Designing an antibody Fv against a Methylobacterium dehydrogenase family protein

The target is a 3-hydroxyacyl-CoA dehydrogenase family protein from Methylobacterium, or possibly one domain of it. The site is mostly helical, with hydrophobic side chains lying among charged and polar ones.

Target sequence: MVAAMADLVRGLGQVPIVLKRFIPGYVANRIQQAISAEVFRLLGEGVAAPRDIDDAIIHGLSLRIPILGHLAKADFTGLELTQRALANGSYAPPPPRTRSETLDALCAEGRIGVMAGKGYFDWGGRPPEELFRERDRKLLALKAAMAGIGRMEGT

Starting heavy and light chains: VH: EVKLVESGGGLVQPGGSLRLSCATSGFTFDYYWMAWVRQPPGKALEWLAFIGSSDNNYTTDYSASVKGRFTISRDNSQSILYLQMNTLRAEDSATYYCARGLISQSPEAYWGQGTLVTVSA VL: QVLMTQTPLSLPVSLGDQASISCRSSQSLLHSNGINYLEWYLQKPGQSPKLLIYKASNRASGVPDRFSGSGSGTDFTLKISRVEAEDLGVYYCFQALHSPPTFGGGTKLEIK

This is the structural model for those sequences.
Amino acid sequence: MVAAMADLVRGLGQVPIVLKRFIPGYVANRIQQAISAEVFRLLGEGVAAPRDIDDAIIHGLSLRIPILGHLAKADFTGLELTQRALANGSYAPPPPRTRSETLDALCAEGRIGVMAGKGYFDWGGRPPEELFRERDRKLLALKAAMAGIGRMEGT
Amino acid sequence: EVKLVESGGGLVQPGGSLRLSCATSGFTFDYYWMAWVRQPPGKALEWLAFIGSSDNNYTTDYSASVKGRFTISRDNSQSILYLQMNTLRAEDSATYYCARGLISQSPEAYWGQGTLVTVSA
Amino acid sequence: QVLMTQTPLSLPVSLGDQASISCRSSQSLLHSNGINYLEWYLQKPGQSPKLLIYKASNRASGVPDRFSGSGSGTDFTLKISRVEAEDLGVYYCFQALHSPPTFGGGTKLEIK
């Protein structure tokens, strides 16, 4: 799907917790691109179905991120363990790609997302505006809960 | 209930500066593209700028009429959109609207009521 | 930049009439994915614009079914099957497929 000019322009965003140095491209977006690259590989190799991938993210990764982020979470794991895992070289990132056979197939079938009622998932014939409103309601509730719980920060 | 409320308009001399604000509520501001659009009195709508969501690395773009003079920005912690307007000209006199949904991100679009900017020599 | 030309500039009608408004773009709004990225907005007197139609033919949330959009490529039409008083105002077409995003010049729908 092309959201026209959005797809043509890569700008510099502002990060709410701003370090004075910026890497080319927005930090959160670069991390998300790395996640997407691995997800495309998992889908393309048939390792896991879309629901299995999302379940792994939700249950295996996301719970600690709103409280700790990624680096404070690593401090709890112990950096020497991370150092040893990196040195073992057991993970190789997927090669660069400009296409995904999975995405191409979905788009060819008209499965282009919530606005079409289907993408990786079927959305039960529900109107798109109801789905967006439900998503926003749940995210606003989560944001409020996290404000009450708070984050854990080092200095 | 989605709300967008512009403020910061007023009377300014040519060459002056203003900063417009758009206070938003009722939606997950961080995940929506936002835009500024203006309308001179009795004239057509003119798109000015957009700023992308977190999913799009907050990318920005500007119309040629304001590029280099205006800067769009957002404060996601306060859910406020900004337009910094420098080197104002008489032709910048218009009602300024903030908007959600001008790039078909969802089937709903919301606009504020607008704030009037008058640039008078 | 993409020029969006609306005709007519003014469209006087009687209540209950059918109305038809044209928008022509200087470049195709048909993307290679088969979708036409053309929107229609209505600005009622003294109000902010409101979305009526997106992707050329899809009605936005809460828009009555008397509004319909059609067309492809460079030629698009908004039709109102039976004009009501609340339909009066200025209609704009809009594209954001090509940089920069552009509005049409507007078509004023008004009572004869």
């Amino acid at each position: 799907m092309v959201a026209a000019m959005a797809d043509l322009v890569r700008g510099l965003g502002q990060v709410p917790i701003v370090l004075k140095r910026f890497i080319p491209g927005y930090v959160a977006n670069r991390i998300q691109q790395a996640i997407s690259a691995e997800v495309f590989r998992l889908l393309g190799e048939g390792v896991a179905a879309p629901r299995d991938i999302d379940d792994a993210i939700i249950h295996g990764l996301s719970l600690r991120i709103p409280i700790l982020g990624h680096l404070a979470k690593a401090d709890f794991t112990g950096l020497e363990l991370t150092q040893r895992a990196l040195a073992n070289g057991s993970y190789a990132p997927p090669p660069p790609r400009t296409r995904s056979e999975t995405l191409d197939a979905l788009c060819a079938e008209g499965r282009i997302g919530v606005m079409a009622g289907k993408g990786y998932f079927d959305w039960g014939g529900r109107p798109p505006e109801e789905l967006f409103r439900e998503r926003d309601r749940k995210l606003l509730a989560l944001k409020a809960a996290m404000a009450g719980i708070g984050r854990m920060e080092g200095t | 209930e989605v709300k967008l409320v512009e403020s910061g308009g007023g009377l300014v001399q040519p060459g002056g500066s203003l900063r417009l604000s758009c206070a938003t509520s009722g939606f997950t501001f961080d995940y929506y593209w936002m835009a500024w659009v203006r309308q001179p009195p009795g004239k057509a709508l003119e798109w000015l700028a957009f700023i992308g969501s977190s999913d799009n690395n907050y990318t920005t773009d500007y119309s040629a009429s304001v590029k280099g003079r205006f800067t769009i920005s957002r404060d996601n912690s306060q859910s406020i959109l900004y337009l910094q307007m420098n080197t104002l000209r008489a032709e910048d006199s218009a009602t300024y609207y903030c908007a959600r949904g001008l790039i078909s991100q969802s089937p709903e679009a919301y606009w504020g009521q607008g704030t009037l900017v008058t640039v008078s020599a | 930049q993409v020029l969006m030309t609306q005709t007519p500039l003014s469209l006087p009608v009687s209540l209950g009439d059918q109305a038809s408004i044209s928008c022509r773009s200087s470049q195709s709004l048909l993307h290679s994915n088969g979708i036409n990225y053309l929107e229609w907005y209505l600005q009622k007197p003294g109000q902010s614009p409101k979305l009526l139609i997106y992707k050329a033919s899809n009605r936005a949330s809460g828009v009555p079914d008397r509004f319909s959009g059609s067309g492809s490529g460079t030629d698009f039409t908004l039709k109102i099957s039976r004009v009501e008083a609340e339909d009066l105002g200025v209609y704009y077409c809009f594209q954001a497929l090509h940089s920069p995003p552009t509005f049409g010049g507007g078509t004023k729908l008004e009572i004869k």

Every structure and binding effect here is computed, not measured. Numbering runs sequentially along each chain, and antibody residues are marked heavy or light.

At the start, heavy Thr28, Tyr31 and Tyr32 of CDR-H1 meet the target helix carrying Arg135, Asp136, Leu139 and Leu140. CDR-H3 lies against target Met115, Glu129, Phe132 and Arg133, while CDR-H2 reaches target Tyr26 and Asn29.

1. Is heavy W33I a gain-of-affinity edit? This CDR-H1 tryptophan has no stable contact with the target. No, predicted affinity is about unchanged, and the starting design stays. The isoleucine rests against target Met5 in a shifted pose, but that contact seems to bring no net benefit.

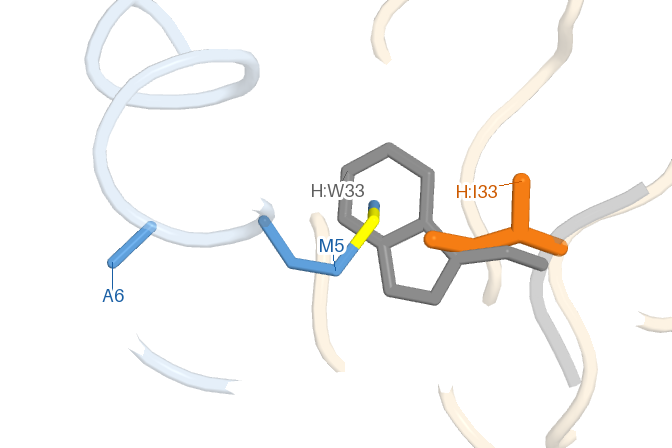
Heavy W33I is shown with target Met5 and Ala6, with the old side chain gray, the new one orange and the target residues blue. In every panel, a dashed line is a polar contact in that particular model; some don't hold up in repeat predictions, and the text doesn't count them.

2. Can we order heavy D55G without worrying about losing binding? The aspartate, in CDR-H2, only grazes target Asn29 and Gln32. No, binding is predicted to drop. The mutant has no reliable pose from which to read contacts, though glycine may make this loop too flexible.

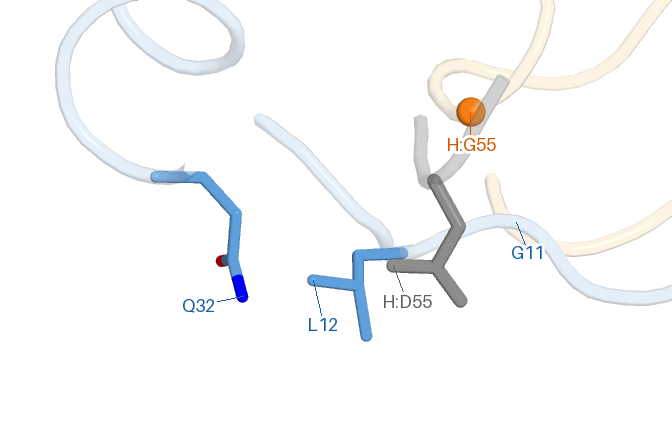
Heavy D55G is shown with target Gly11, Leu12 and Gln32.

3. What should we expect from light P101W, which replaces a CDR-L3 proline with no lasting target contact? Predicted binding is comparable to the best design so far, and the edit is left behind. The pose moves, and both the tryptophan and heavy Ile103 meet target Met5. Again, reaching that methionine appears to earn little.

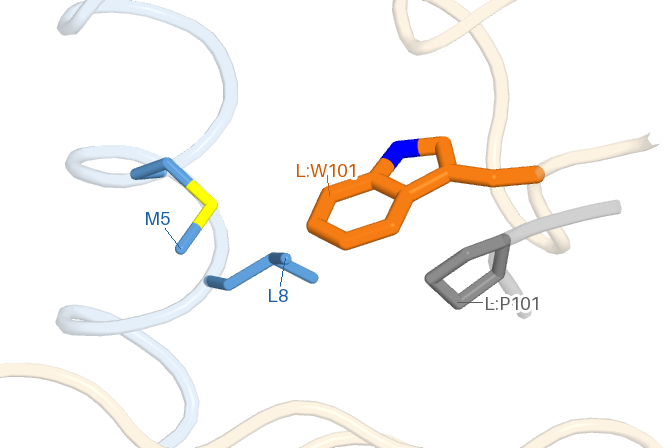
Light P101W is shown with target Met5 and Leu8.

4. Is heavy S106G worth pursuing? This CDR-H3 serine brushes target Met115 and Phe132. No, the mutant is predicted to bind worse. It cannot be placed on the target with confidence. Such faint contacts hardly explain the loss, so the serine may instead help shape the loop.

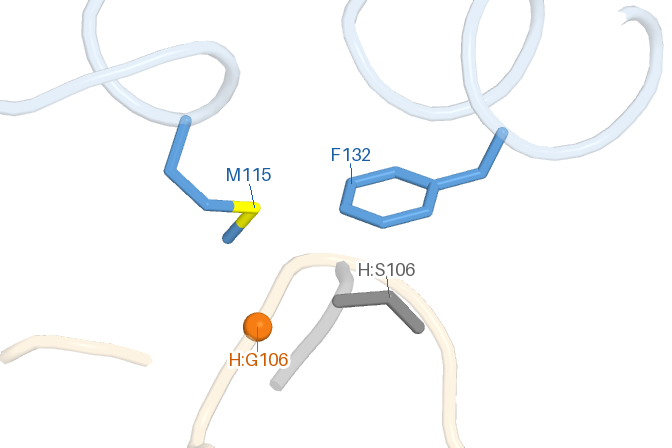
Heavy S106G is laid onto the earlier design's pose, beside target Met115 and Phe132.

5. Does heavy D55Q gain affinity? We return to the CDR-H2 aspartate at the edge of target Asn29 and Gln32. No, computed affinity is much the same, so we keep the aspartate. The glutamine just reaches target Asn29 in an altered pose. The negative charge thus looks dispensable, which suggests that glycine's trouble lies in flexibility or the absence of a side chain.

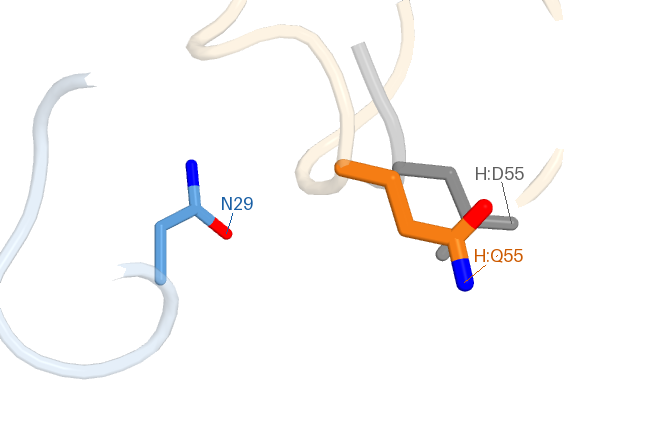
Heavy D55Q is shown with target Asn29, with the old binder laid onto the new pose.

6. Can we order heavy N57S and expect to keep binding? This CDR-H2 asparagine lies against target Tyr26 and Asn29 and hydrogen-bonds to that tyrosine's backbone. Yes, modelled binding holds steady, though the edit is not adopted. As the pose shifts, the serine contacts target Asn29 and hydrogen-bonds to it, so one polar interaction plausibly replaces another.

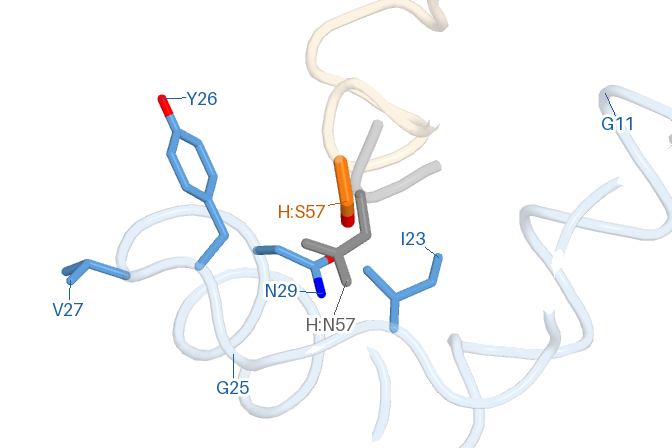
Heavy N57S is shown with target residues including Gly25, Tyr26, Val27 and Asn29.

7. How should light A96S compare with the best design so far? The alanine sits in CDR-L3 without a consistent target partner. The prediction is a tie, and the alanine stays. Although the pose changes, the serine finds no partner either, so its hydroxyl apparently adds nothing to the interface.

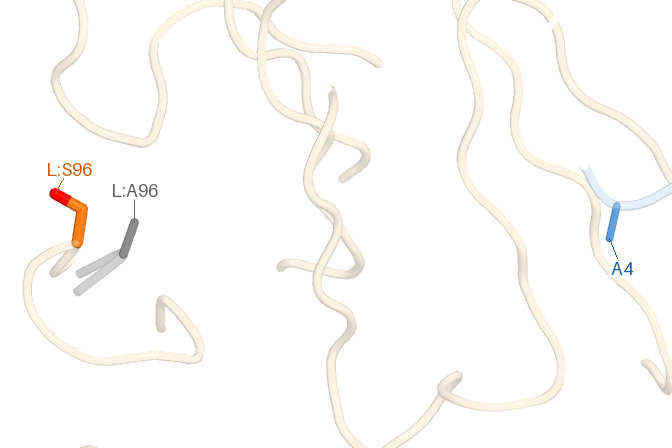
Light A96S is shown with target Ala4.

8. Is heavy S54F worth pursuing? This CDR-H2 serine makes no stable target contact. Yes, the mutant is predicted to bind far better and becomes the best design so far. In a shifted pose, the phenylalanine settles against target Ala28 and Gln32, and its backbone hydrogen-bonds to target Asn29, while light Tyr54 leaves target Met115. The large ring probably covers helical surface that serine cannot reach, with the small alanine leaving it room.

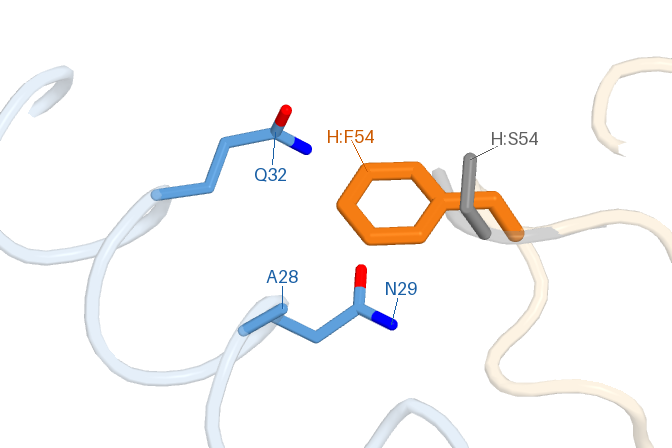
Heavy S54F is shown with target Ala28, Asn29 and Gln32.

9. With heavy Phe54 in place, is heavy N57S a gain-of-affinity edit? The asparagine now rests only against target Asn29. No, predicted affinity is again about unchanged, and the asparagine remains. The pose adjusts, the serine only skims target Asn29, and light Tyr54 regains target Met115. Either small polar residue seems adequate here.

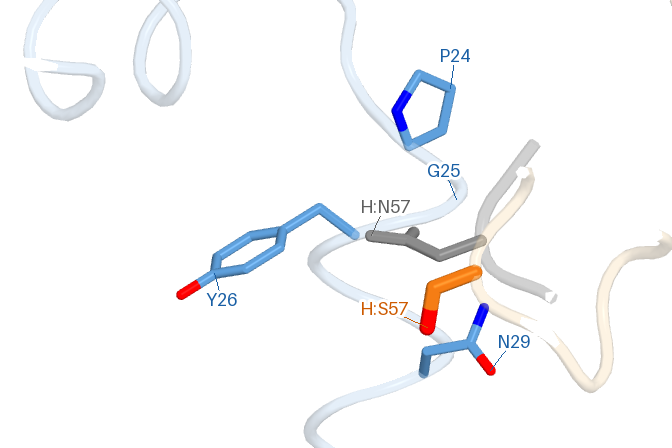
Heavy N57S is shown with target Pro24, Gly25, Tyr26 and Asn29.

10. Can we order heavy Y32N without risking binding? This CDR-H1 tyrosine hydrogen-bonds to target Arg135 and Asp136 and presses against the latter. No, predicted binding falls sharply. The asparagine scarcely reaches target Arg135, and the return of light Tyr54 to target Met115 does not compensate. Asparagine can form hydrogen bonds, but is probably too short to bridge these two charged residues.

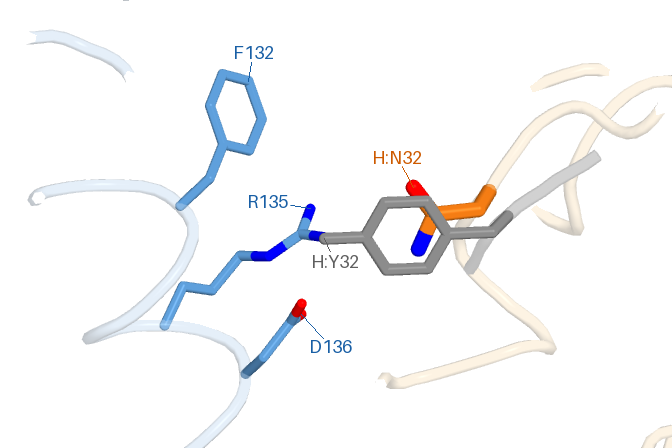
Heavy Y32N is shown with target Phe132, Arg135 and Asp136.

11. What outcome should we expect for heavy G26L, at a CDR-H1 glycine that lightly touches target Leu140? Computed binding is greatly impaired relative to the best design so far. The leucine makes no firmer contact, the pose moves, and heavy Tyr58 loses target Gly25. The contacts explain little, but the loop may need a backbone shape that glycine adopts more easily.

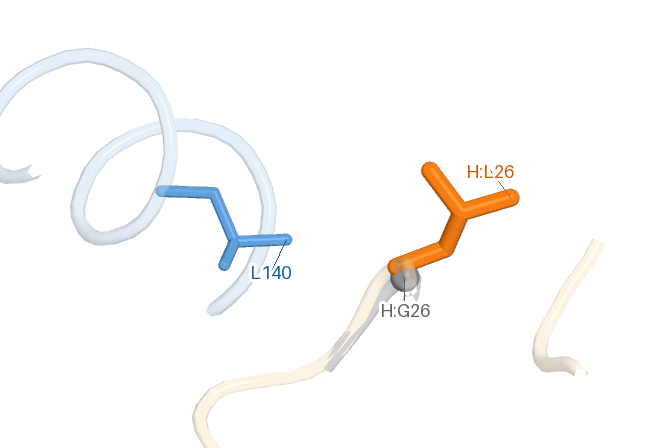
Heavy G26L is shown with target Leu140, with the old binder laid onto the new pose.

12. Is heavy E108G worth pursuing? This CDR-H3 glutamate forms a salt bridge with target Arg133 and lies against target Glu129. Yes, the mutant is predicted to bind better, and the edit is carried forward alongside heavy S54F. The glycine has no steady partner, but the pose shifts. Heavy Tyr110 now hydrogen-bonds to target Glu129, light His31 meets target Ile112 and light Asn33 meets target Gly110, while heavy Tyr58 leaves target Gly25. Removing an acid next to another acid may relieve repulsion and allow a fit worth more than the salt bridge.

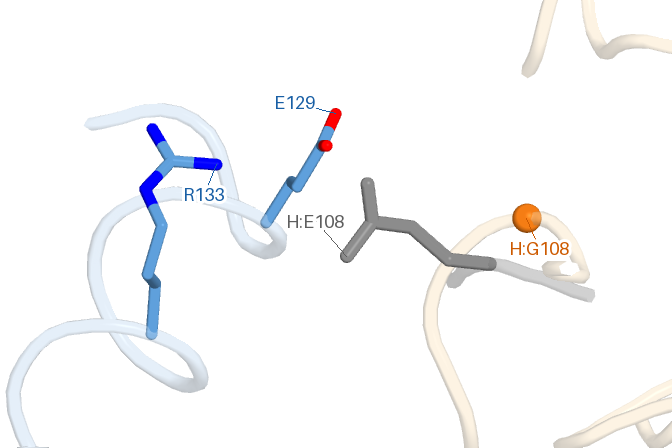
Heavy E108G is shown with target Glu129 and Arg133.

13. Does heavy T28K raise affinity? This CDR-H1 threonine hydrogen-bonds to target Asp136 and nestles against it and target Leu139 and Leu140. No, predicted affinity is much reduced. The lysine only grazes target Asp136 and Leu139, although heavy Tyr31 gains a contact with target Arg135. A positive charge near an aspartate sounds attractive, but the long, flexible chain probably cannot reproduce threonine's compact fit.

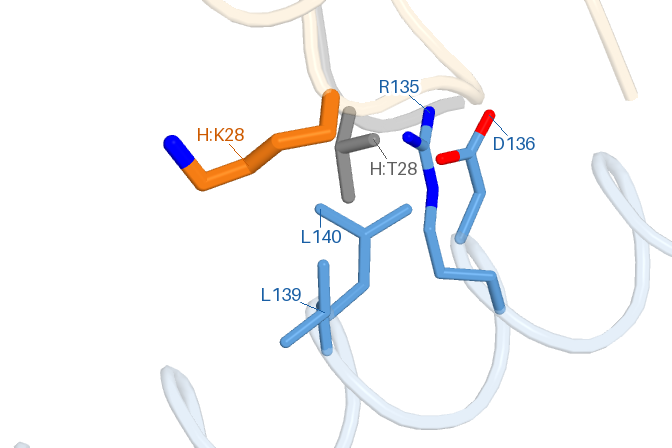
Heavy T28K is shown with target Arg135, Asp136, Leu139 and Leu140.

14. How should heavy Q105K fare against the best design so far? The CDR-H3 glutamine makes glancing contact with target Met115 and Phe132. Binding is predicted to be impaired. The lysine holds no contact, and the pose changes. Heavy Leu102 and Ile103 reach target Met115, and the leucine also meets target Phe132. However, heavy Pro107 loses target Glu129 and Phe132, and light His31 loses target Ile112. The new packing appears to be worth less than the old.

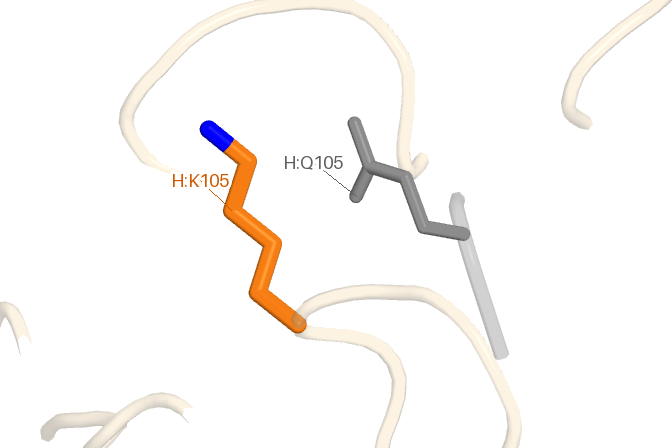
Heavy Q105K is shown with the old binder laid onto the new pose and no target residue close enough to draw.

The best design overall is heavy S54F/E108G, with the light chain unchanged. It is predicted to bind far better than the start, and confidence in its modelled interface is moderate.

Final sequences: VH: EVKLVESGGGLVQPGGSLRLSCATSGFTFDYYWMAWVRQPPGKALEWLAFIGSFDNNYTTDYSASVKGRFTISRDNSQSILYLQMNTLRAEDSATYYCARGLISQSPGAYWGQGTLVTVSA VL: QVLMTQTPLSLPVSLGDQASISCRSSQSLLHSNGINYLEWYLQKPGQSPKLLIYKASNRASGVPDRFSGSGSGTDFTLKISRVEAEDLGVYYCFQALHSPPTFGGGTKLEIK

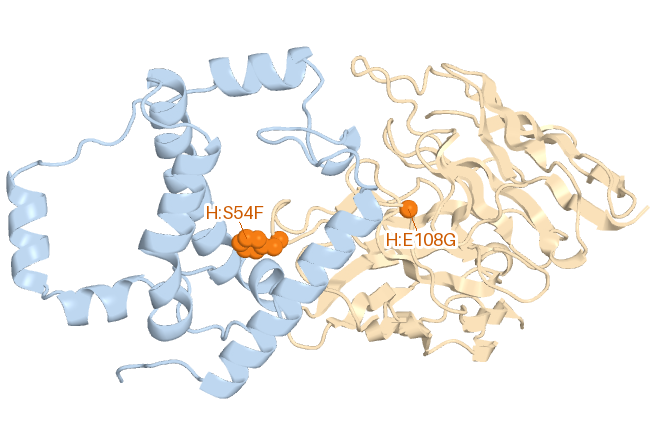
The whole final complex is shown with the target pale blue, the binder pale orange and heavy S54F/E108G marked by orange spheres.

So what does this target want from a binder? In CDR-H1, the predictions favor compact, hydrogen-bonding heavy Thr28 against target Asp136 and the nearby leucines, and the long reach of heavy Tyr32 to target Arg135 and Asp136. In CDR-H2, they favor an aromatic ring at heavy 54 over target Ala28, while accepting aspartate or glutamine at heavy 55 and asparagine or serine at heavy 57. In CDR-H3, they favor glycine over glutamate at heavy 108, in a pose where heavy Pro107 lies against target Met115 and Phe132, heavy Tyr110 bonds to target Glu129, and CDR-L1 reaches target Gly110 and Ile112.

They argue against lysine at heavy 28 or 105, asparagine at heavy 32, leucine at heavy 26 and glycine at heavy 55 or 106. Several of those positions hardly touch the target, so a faint contact is no assurance that a loop residue is free to change.